# Tuning an antibody Fv against a Spirochaetales response regulator receiver protein

The target, a response regulator receiver protein from Spirochaetales: MSDQNWLQSRQFPFSVQCTINIPETYHIPSIALISTNRAETFKFNLVNHIPFLCYGEASTIGHAFLFGAKDFIRYPFDEDELKARISRLLFVNREIEFPEYAVSLHGNTLYGPAGAIELNDDEVCILKILEVSENHRIHKRIIKEHIHPELQPNSRSIDMMISRLRHKLKVISDQNKPLQIKTIYGFGYQID

The starting Fv, numbered sequentially along each chain: VH: EVQLVESGGGLVQPGGSLRLSCAASGFPFRYYFIHWVRQAPGKGLEWVARIQAKNGNTRYADSVKGRFTISADTSKNTAYLQMNSLRAEDTAVYYCAKLAEDLIRYILSVWGQGTLVTVSS VL: DIQMTQSPSSLSASVGDRVTITCRASQDLSNDDFNFLAWYQQKPGKAPKLLIYWASTLQSGVPSRFSGSGSGTDFTLTISSLQPEDFATYYCQQTLNEPLTFGQGTKVEIK

Backbone model:
Amino acid sequence: MSDQNWLQSRQFPFSVQCTINIPETYHIPSIALISTNRAETFKFNLVNHIPFLCYGEASTIGHAFLFGAKDFIRYPFDEDELKARISRLLFVNREIEFPEYAVSLHGNTLYGPAGAIELNDDEVCILKILEVSENHRIHKRIIKEHIHPELQPNSRSIDMMISRLRHKLKVISDQNKPLQIKTIYGFGYQID
Amino acid sequence: EVQLVESGGGLVQPGGSLRLSCAASGFPFRYYFIHWVRQAPGKGLEWVARIQAKNGNTRYADSVKGRFTISADTSKNTAYLQMNSLRAEDTAVYYCAKLAEDLIRYILSVWGQGTLVTVSS
Amino acid sequence: DIQMTQSPSSLSASVGDRVTITCRASQDLSNDDFNFLAWYQQKPGKAPKLLIYWASTLQSGVPSRFSGSGSGTDFTLTISSLQPEDFATYYCQQTLNEPLTFGQGTKVEIK
């Protein structure tokens, strides 16, 4: 509460709205910032389908993740840390659209004419990288750099992830105009 | 709870027009596809059209193409079926339906109660 | 367009009877993982209700006396022991592609 003016006085790369009433739906990608103590009361992820970042003392980190928080930040806020954590969550949760194919991604759910299917985080990352790349084409090495930095992924691991994503796109697409991931031999992948 | 509620049915003369509404609740309306399926009295089910609410991507059955227009208003969580140049064979109960969540492919898990359209001179 | 043909168009049965309804598609509805066929129940004045998807998987809340089988172009809905609440019209639907197409329906009546 006392920090409402501080949050609104900062130049964030995103809009900030302070509210006590959370709408049932949002029309733009949004992240909620909520006290861990209040997260239990709201069951925020289940009721509002909006991803949230909890804040509080370090002793509440475990509780925050049990309630379904996507991330946690210690209070009082460091401005640079808050910017980084919120910006990362907004990028991960931004919508992706392929309107010609009636396919979209929101969160981890891929929506298409034939249905909806869940993607794991790697599949989401790959799809987002392909979507932002010029001509929706990316070198295999670039995909590797964004996947599981704690493991050294080999080229076959990336190929298996692409194979799974390719399958999921096929099952949710219109068979007469499917959204596909093409292999560009010797280079990488392209989505169209 | 997930619900679809149709409205706007009624009696109309051949060549006339009517707009049906499908009010949706309990799911992320803008990301899903809303389908219209009709059933003539004593007959089976016939798919009519569908729309993805967010981007307005549409598909129509050949029997209604050029006469019917499907649209959506994401601010009202409502899909619409504008029916023009109505014919006697358009007489039916009109249902809206949505695809199952996480079920592949084209499985209609939620149906509205239906609204009757009668085209009679 | 995928044409769907149900048989029979109607049947009369007693409570406790085993009932079998067949559905034939004009195209193969199967791949390595799935059979793209659904079954719906419709009672007079009500909307259709999903019973079975992927040919043989029961929707949540559907009694185990309902079962589905088949692959390729030929599919079967079976009610192992007909109950009074099962008197309805049943439709198959191919779930492979648009336009969505349904069988003409099978009316199950009590004697």
């Amino acid at each position: 509460m006392s920090d409402q003016n501080w949050l609104q006085s900062r130049q964030f790369p995103f809009s900030v709205q302070c509210t006590i009433n959370i709408p049932e739906t949002y029309h733009i990608p949004s992240i909620a910032l909520i006290s861990t103590n209040r997260a239990e009361t709201f069951k925020f992820n289940l009721v509002n389908h909006i991803p949230f970042l909890c804040y509080g003392e370090a002793s509440t980190i475990g509780h925050a993740f049990l309630f379904g928080a996507k991330d946690f930040i210690r209070y009082p806020f460091d401005e640079d840390e808050l910017k980084a954590r919120i910006s990362r969550l907004l990028f991960v949760n931004r919508e992706i659209e392929f309107p010609e194919y009636a396919v979209s991604l929101h969160g981890n759910t891929l929506y298409g004419p034939a249905g909806a299917i869940e993607l794991n985080d790697d599949e989401v990352c790959i799809l987002k990288i392909l979507e932002v790349s010029e001509n929706h084409r990316i070198h295999k090495r670039i995909i590797k750099e964004h996947i599981h930095p704690e493991l050294q992924p080999n080229s076959r691991s990336i190929d298996m992830m692409i194979s799974r994503l390719r399958h999921k796109l096929k099952v949710i697409s219109d068979q007469n105009k499917p959204l596909q991931i093409k292999t560009i031999y010797g280079f990488g992948y392209q989505i169209d | 709870e997930v619900q679809l509620v149709e409205s706007g049915g009624g009696l109309v003369q051949p060549g006339g027009s009517l707009r049906l509404s499908c009010a949706a609740s309990g799911f992320p309306f803008r990301y899903y596809f809303i389908h219209w399926v009709r059933q003539a009295p004593g007959k089976g089910l016939e798919w009519v059209a569908r729309i993805q609410a967010k981007n307005g991507n549409t598909r129509y059955a050949d029997s209604v193409k050029g006469r019917f227009t499907i649209s959506a208003d994401t601010s009202k969580n409502t899909a619409y079926l504008q029916m023009n140049s109505l014919r006697a064979e358009d007489t039916a109960v009109y249902y809206c339906a949505k695809l199952a969540e996480d079920l592949i492919r084209y499985i209609l898990s939620v149906w509205g109660q239906g609204t009757l359209v009668t085209v009679s001179s | 367009d995928i044409q769907m043909t149900q048989s029979p168009s109607s049947l009369s049965a007693s409570v406790g009877d085993r009932v079998t309804i067949t559905c034939r598609a004009s195209q193969d509805l199967s791949n390595d993982d799935f059979n793209f066929l659904a079954w719906y129940q419709q009672k007079p004045g009500k909307a259709p209700k999903l019973l079975i998807y992927w040919a043989s998987t029961l929707q949540s809340g559907v009694p185990s006396r309902f079962s589905g089988s088949g692959s390729g172009t030929d599919f079967t809905l079976t009610i192992s022991s007909l109950q009074p609440e099962d008197f309805a019209t049943y439709y198959c639907q191919q779930t492979l592609n648009e336009p969505l197409t349904f069988g003409q329906g099978t009316k199950v009546e009590i004697k």

All structures here are computed models, and the effects on binding are estimates that no experiment has tested.

## 1. Heavy-chain I104D

Heavy-chain Ile104, in CDR-H3, packed against Val171 on a target helix. Replacing it with aspartate gave a predicted loss in binding, and the starting Fv remained the working design.

The mutant could not be placed reliably on the target, so its contacts are unknown. A carboxylate is costly to strip of water, and a valine neighbor would probably offer little in return.

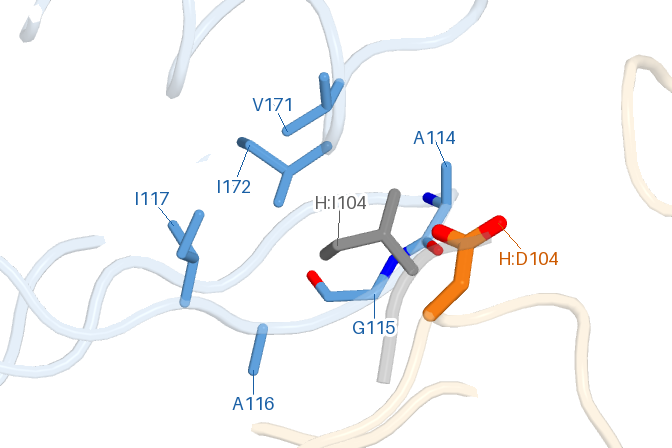
Heavy-chain I104D is overlaid on the earlier pose near target Ala114 and Val171, with the old side chain gray, the new one orange and target residues blue. Each close-up shows one of several predicted models, with close polar atoms joined by dashes; a bond that most other predictions lack is treated as absent in the text.

## 2. Heavy-chain L99S + light-chain E98D

Heavy-chain Leu99, in CDR-H3, rested on target Ala114, while light-chain Glu98, in CDR-L3, lay near the like charge of target Asp174. The pair came out far behind in the prediction and was dropped.

No dependable pose emerged. Serine gives up leucine's nonpolar bulk, and aspartate keeps the negative charge, so the mutant plausibly lost packing without relieving repulsion. The two effects cannot be separated.

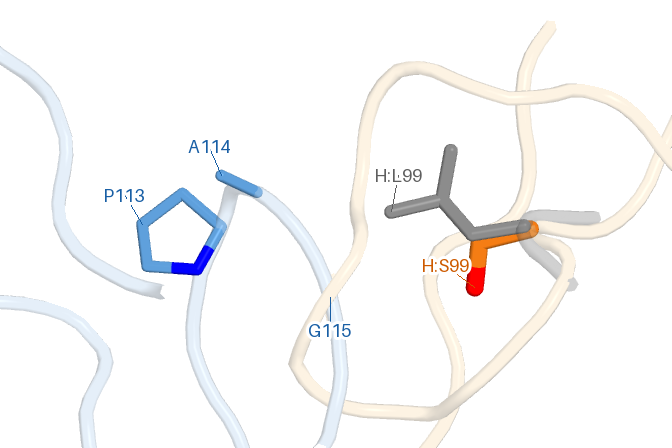
Heavy-chain L99S is superimposed on the earlier pose beside target Pro113, Ala114 and Gly115.

## 3. Heavy-chain Q52L + R105Y

Heavy-chain Gln52, in CDR-H2, only grazed target Ala102 and Ser104. Heavy-chain Arg105, in CDR-H3, packed on target Ala114 and Val171 and hydrogen-bonded to the backbone of Lys170, Val171 and Ser173. Together the mutations were expected to reduce affinity sharply, and neither was kept.

The binding geometry was uncertain. Arginine can donate hydrogen bonds to several carbonyls at a helix end, which tyrosine cannot match. That is a likely explanation, although Q52L may have contributed.

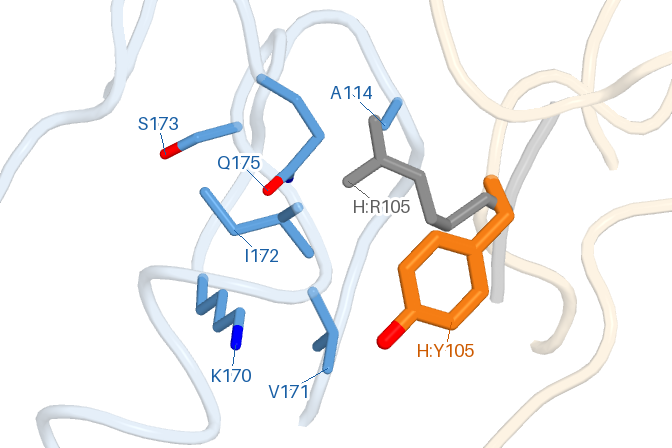
Heavy-chain R105Y is shown with target Ala114, Lys170, Val171 and Ser173.

## 4. Heavy-chain Y31I + light-chain N97H

Heavy-chain Tyr31, in CDR-H1, packed on target Glu95, His106 and Tyr111 and hydrogen-bonded to Glu95 and His106. Light-chain Asn97, in CDR-L3, leaned on target Gln175. Predicted binding was essentially unchanged, so the working design stood.

Heavy-chain Ile31 kept the packing on target His106 and Tyr111 but lost the hydrogen bonds, whereas light-chain His97 added one to target Gln175. Heavy-chain Arg50 gained a salt bridge with target Asp174, and heavy-chain Leu99 slipped off Ala114. These gains and losses may have cancelled.

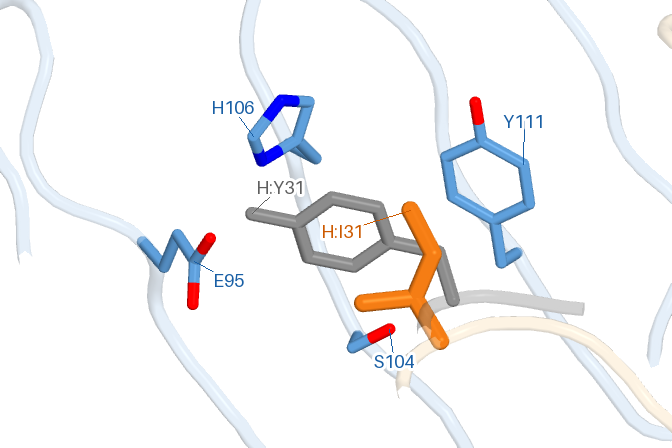
Heavy-chain Y31I appears beside target Glu95, His106 and Tyr111.

## 5. Heavy-chain D102G

Heavy-chain Asp102, in CDR-H3, sat close to another acid, target Glu118. Glycine here was predicted to improve binding, and this mutant became the working design.

Heavy-chain Gly102 formed a backbone-to-backbone hydrogen bond with target Ala116. Heavy-chain Leu99 gained packing on target Gly115, and heavy-chain Leu103 on Ile117 and Val171. Meanwhile, heavy-chain Tyr31 lost its hydrogen bond to target His106, and heavy-chain Ile104 its packing on Val171. Removing the side chain probably relieved repulsion and let the loop settle against the target strand.

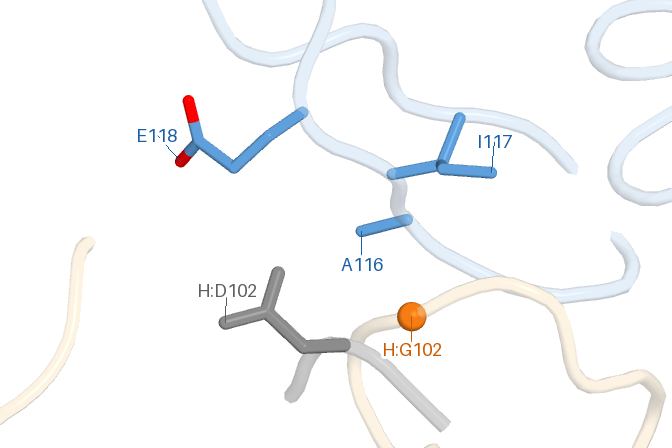
Heavy-chain D102G is drawn with target Ala116, Ile117 and Glu118.

## 6. Heavy-chain Y31W + G102I

Heavy-chain Tyr31 lay against target Glu95, His106 and Tyr111, and heavy-chain Gly102 made its backbone hydrogen bond to Ala116. A large predicted loss followed, and both mutations were discarded.

The model gave no trustworthy pose. Beta-branched isoleucine might obstruct the close backbone approach that glycine allowed, though the bulkier tryptophan could also be responsible.

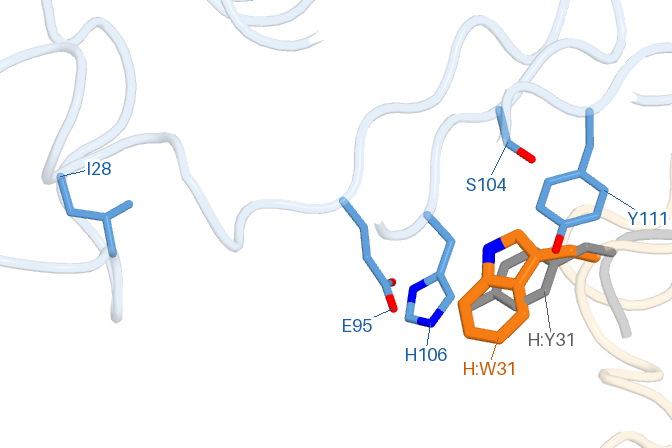
Heavy-chain Y31W is shown among target Glu95, Ser104, His106 and Tyr111.

## 7. Heavy-chain Y106G

Heavy-chain Tyr106, in CDR-H3, covered Pro113 and Ala114 in a target loop and shared a backbone hydrogen bond with Ala114. The glycine mutant was predicted to impair binding severely and was set aside.

Its placement on the target was unresolved. Glycine can still make backbone hydrogen bonds, so the likelier causes are the missing ring, which suits proline's nonpolar face, and a more flexible loop.

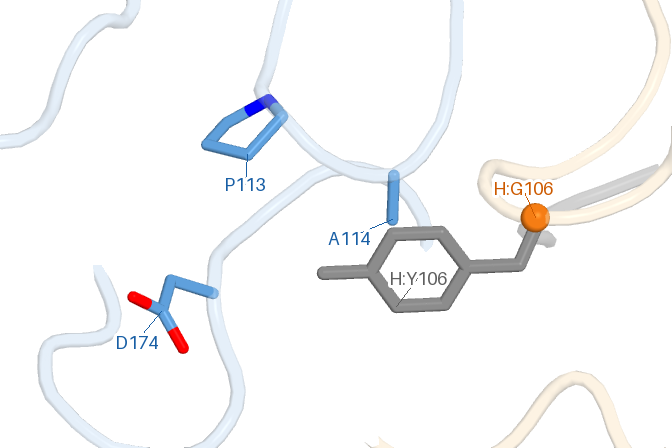
Heavy-chain Y106G is laid over the earlier pose near target Pro113, Ala114 and Asp174.

## 8. Heavy-chain Y32H + L103Y

Heavy-chain Tyr32, in CDR-H1, touched target Tyr111 and Ala116. Heavy-chain Leu103, in CDR-H3, packed on target Ile117, His167 and Val171. This mutant came out ahead in the prediction, and both mutations entered the working design.

Heavy-chain His32 retained only target Tyr111, while heavy-chain Tyr103 packed on Ile117 and Val171. Heavy-chain Glu101 now reached target Ala116, and heavy-chain Tyr31 regained its hydrogen bond to His106. An aromatic ring may suit the nonpolar patch between strand and helix, but the contacts do not clearly explain the gain or assign it to either mutation.

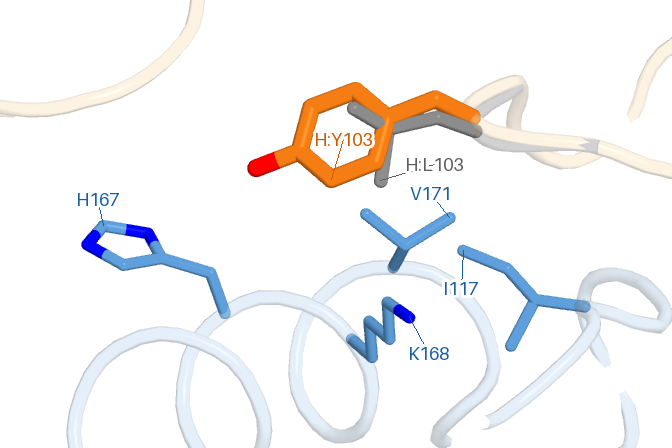
Heavy-chain L103Y is pictured with target Ile117, His167, Lys168 and Val171.

## 9. Heavy-chain Y103W + light-chain F34Y

Heavy-chain Tyr103 packed on target Ile117 and Val171, and light-chain Phe34, in CDR-L1, also touched Val171. The prediction was about level with the working design, which was retained.

Heavy-chain Trp103 extended the packing to target His167 and Lys168. However, light-chain Tyr34 held no stable contact, and light-chain Asp33 lost a salt bridge with target Lys170. The larger ring's benefit may have been offset on the light chain.

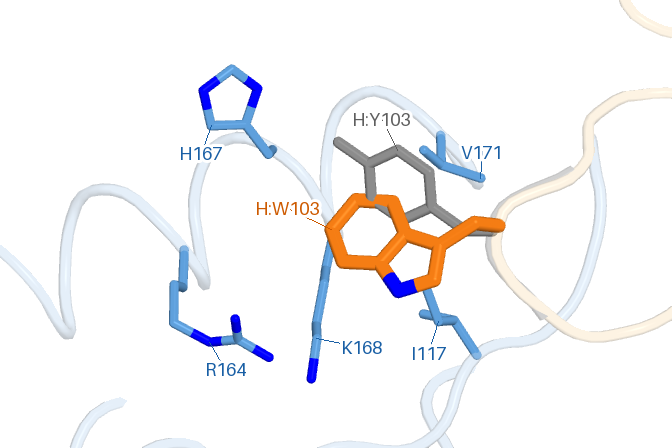
Heavy-chain Y103W is displayed beside target Ile117, His167, Lys168 and Val171.

## 10. Heavy-chain L99N + light-chain L96F

Heavy-chain Leu99 lay on target Ala114 and Gly115, and light-chain Leu96, in CDR-L3, on target Gln175. The combination was expected to reduce affinity greatly and was not adopted.

No reliable complex was obtained. As with serine earlier, a polar residue at heavy-chain position 99 accompanied a steep predicted loss, suggesting that nonpolar packing matters there. Both mutants also carried a light-chain mutation, so this remains an inference.

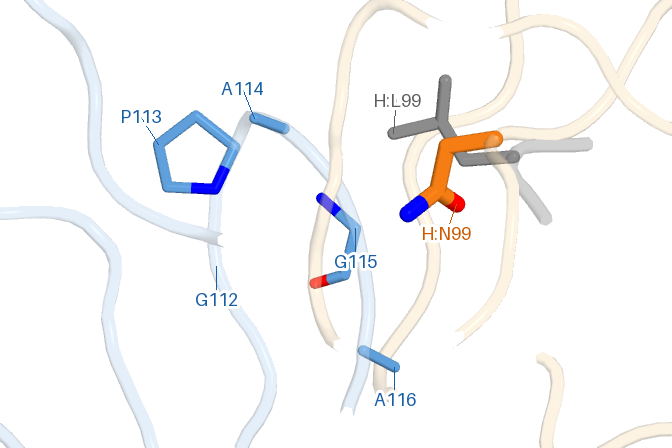
Heavy-chain L99N is mapped onto the earlier pose next to target Pro113, Ala114 and Gly115.

## 11. Heavy-chain I104Y + Y106W

By now heavy-chain Ile104 only brushed target Ala114 and Val171, while heavy-chain Tyr106 still held Pro113 and Ala114. The mutant fell far behind in the prediction, leaving the working design as it was.

Both new residues kept their predecessors' contacts. Elsewhere, heavy-chain Glu101 left target Ala116, and light-chain Phe34 left Val171. The added bulk may have strained CDR-H3, but these modest changes hardly account for so large an effect.

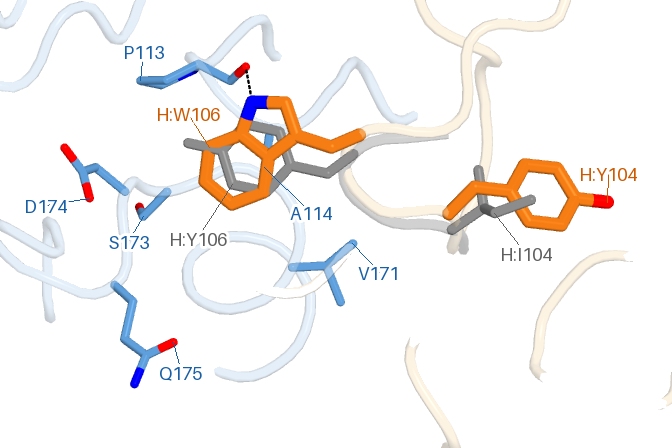
Heavy-chain I104Y + Y106W is shown with target Pro113, Ala114, Val171 and Asp174.

## 12. Heavy-chain Q52R + I104Y

Heavy-chain Gln52 made glancing contact with target Ala102 and Ser104, as heavy-chain Ile104 did with Ala114 and Val171. The result was a predicted gain, and both mutations were carried forward.

Heavy-chain Arg52 formed a salt bridge with target Glu97, packed on Ala102 and hydrogen-bonded to Ser104, while heavy-chain Tyr104 stayed peripheral. Light-chain Asn97 picked up packing on target Gln175, and heavy-chain Glu101 lost Ala116. Arginine's reach and charge offer a plausible explanation, although it was never tested alone. Tyr104 appeared tolerable here, which casts suspicion on Y106W in the previous mutant.

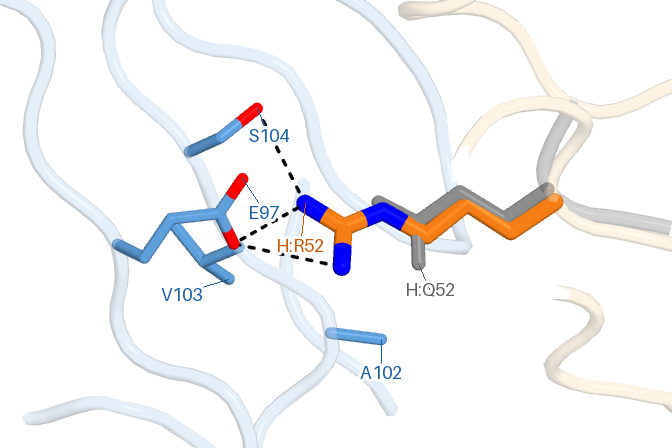
Heavy-chain Q52R is drawn facing target Glu97, Ala102 and Ser104.

## 13. Light-chain L96N

Light-chain Leu96 packed on Gln175 in a target loop. Asparagine made no appreciable difference to predicted binding, and leucine stayed.

Light-chain Asn96 hydrogen-bonded to the same glutamine, while heavy-chain Phe33 lost contact with target Ala102. Glutamine offers both methylene groups and an amide, so it may accept either kind of partner.

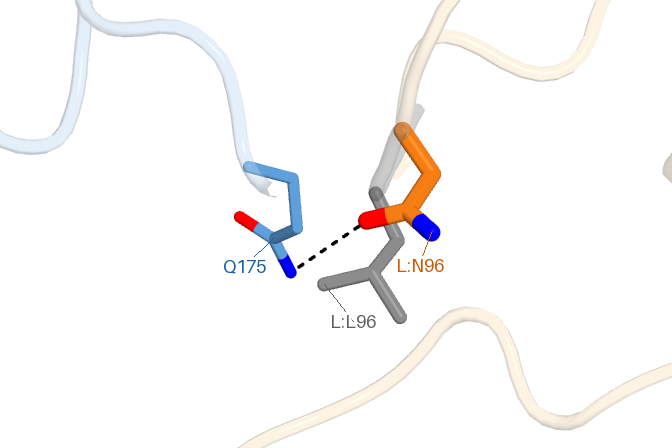
Light-chain L96N is shown next to target Gln175.

## 14. Heavy-chain Y104E + light-chain E98M

Heavy-chain Tyr104 skimmed target Ala114 and Val171, and light-chain Glu98 scarcely reached target Pro113. These mutations were predicted to impair binding heavily, and neither was retained.

Heavy-chain Glu104 grazed only target Ala114, light-chain Met98 had no lasting contact, and heavy-chain Arg105 gained packing on target Val171. These shifts do not explain the loss. Together with I104D, the result suggests that acids suit position 104 poorly, though E98M may share the blame.

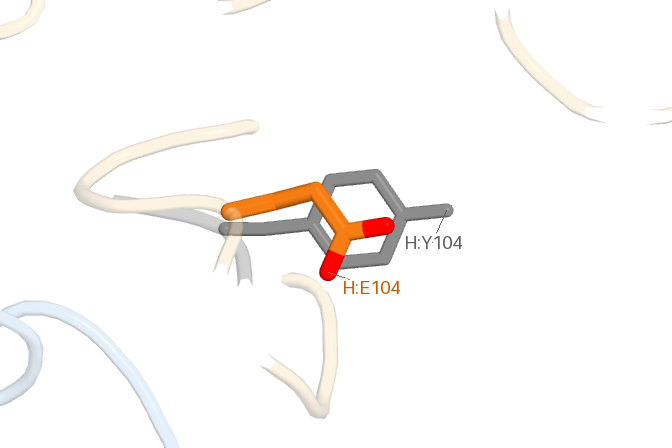
Heavy-chain Y104E is shown with no target residue near enough to be drawn.

## 15. Heavy-chain F33S + Y103H

Heavy-chain Phe33, in CDR-H1, packed on target Ala102, Gly112 and Pro113. In the working design, heavy-chain Tyr103 contacted target Ile117, His167, Lys168 and Val171, with a hydrogen bond to His167. The mutant came out behind in the prediction and was not taken up.

Heavy-chain Ser33 made no persistent contact, and heavy-chain His103 kept only target Val171. Heavy-chain Arg52 traded its salt bridge with target Glu97 for a hydrogen bond to the Ala102 backbone. Heavy-chain Glu101 regained target Ala116, while light-chain Asn97 lost Gln175. Shrinking both aromatic side chains probably sacrificed useful packing.

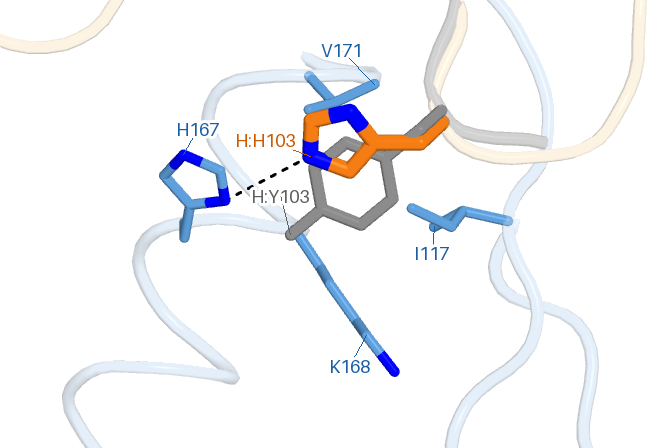
Heavy-chain Y103H appears with target Ile117, His167, Lys168 and Val171.

## The resulting design

The best design was mutant 12, carrying heavy-chain Y32H + Q52R + D102G + L103Y + I104Y and the original light chain. It came out far ahead of the starting Fv in the prediction, with a confidently modeled interface.

Its sequence: VH: EVQLVESGGGLVQPGGSLRLSCAASGFPFRYHFIHWVRQAPGKGLEWVARIRAKNGNTRYADSVKGRFTISADTSKNTAYLQMNSLRAEDTAVYYCAKLAEGYYRYILSVWGQGTLVTVSS VL: DIQMTQSPSSLSASVGDRVTITCRASQDLSNDDFNFLAWYQQKPGKAPKLLIYWASTLQSGVPSRFSGSGSGTDFTLTISSLQPEDFATYYCQQTLNEPLTFGQGTKVEIK

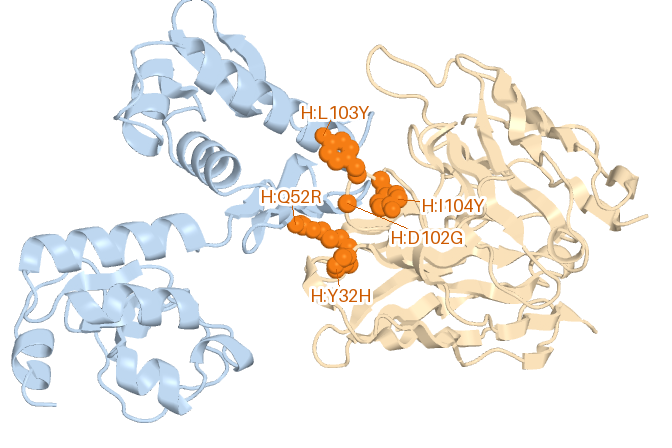
The final complex shows the target in pale blue, the binder in pale orange and the side chains that differ from the start as orange spheres.

## What the predictions favor

The predictions favored nonpolar cover for target Gly112 through Gly115, supplied by heavy-chain Phe33, Leu99 and Tyr106. Glycine at heavy-chain position 102 allowed backbone pairing with target Ala116, and a large aromatic at 103 suited the patch around Ile117 and Val171. Heavy-chain Tyr31 and His32 packed on target Tyr111.

Around this core, the models favored complementary polar groups. Heavy-chain Arg52 and Lys54 paired with target Glu97, heavy-chain Arg59 with Asp174, and light-chain Asp33 with Lys170. Heavy-chain Arg105 engaged the backbone at the end of the target helix. Light-chain positions 96 and 97, beside target Gln175, seemed more permissive.

The clearest things to avoid, by prediction, were aspartate at heavy-chain 102 or 104 and removal of the ring at 106. Paired mutations also argued, less directly, against small or polar residues at heavy-chain 33 and 99, isoleucine at 102, tryptophan at 106 and replacement of Arg105.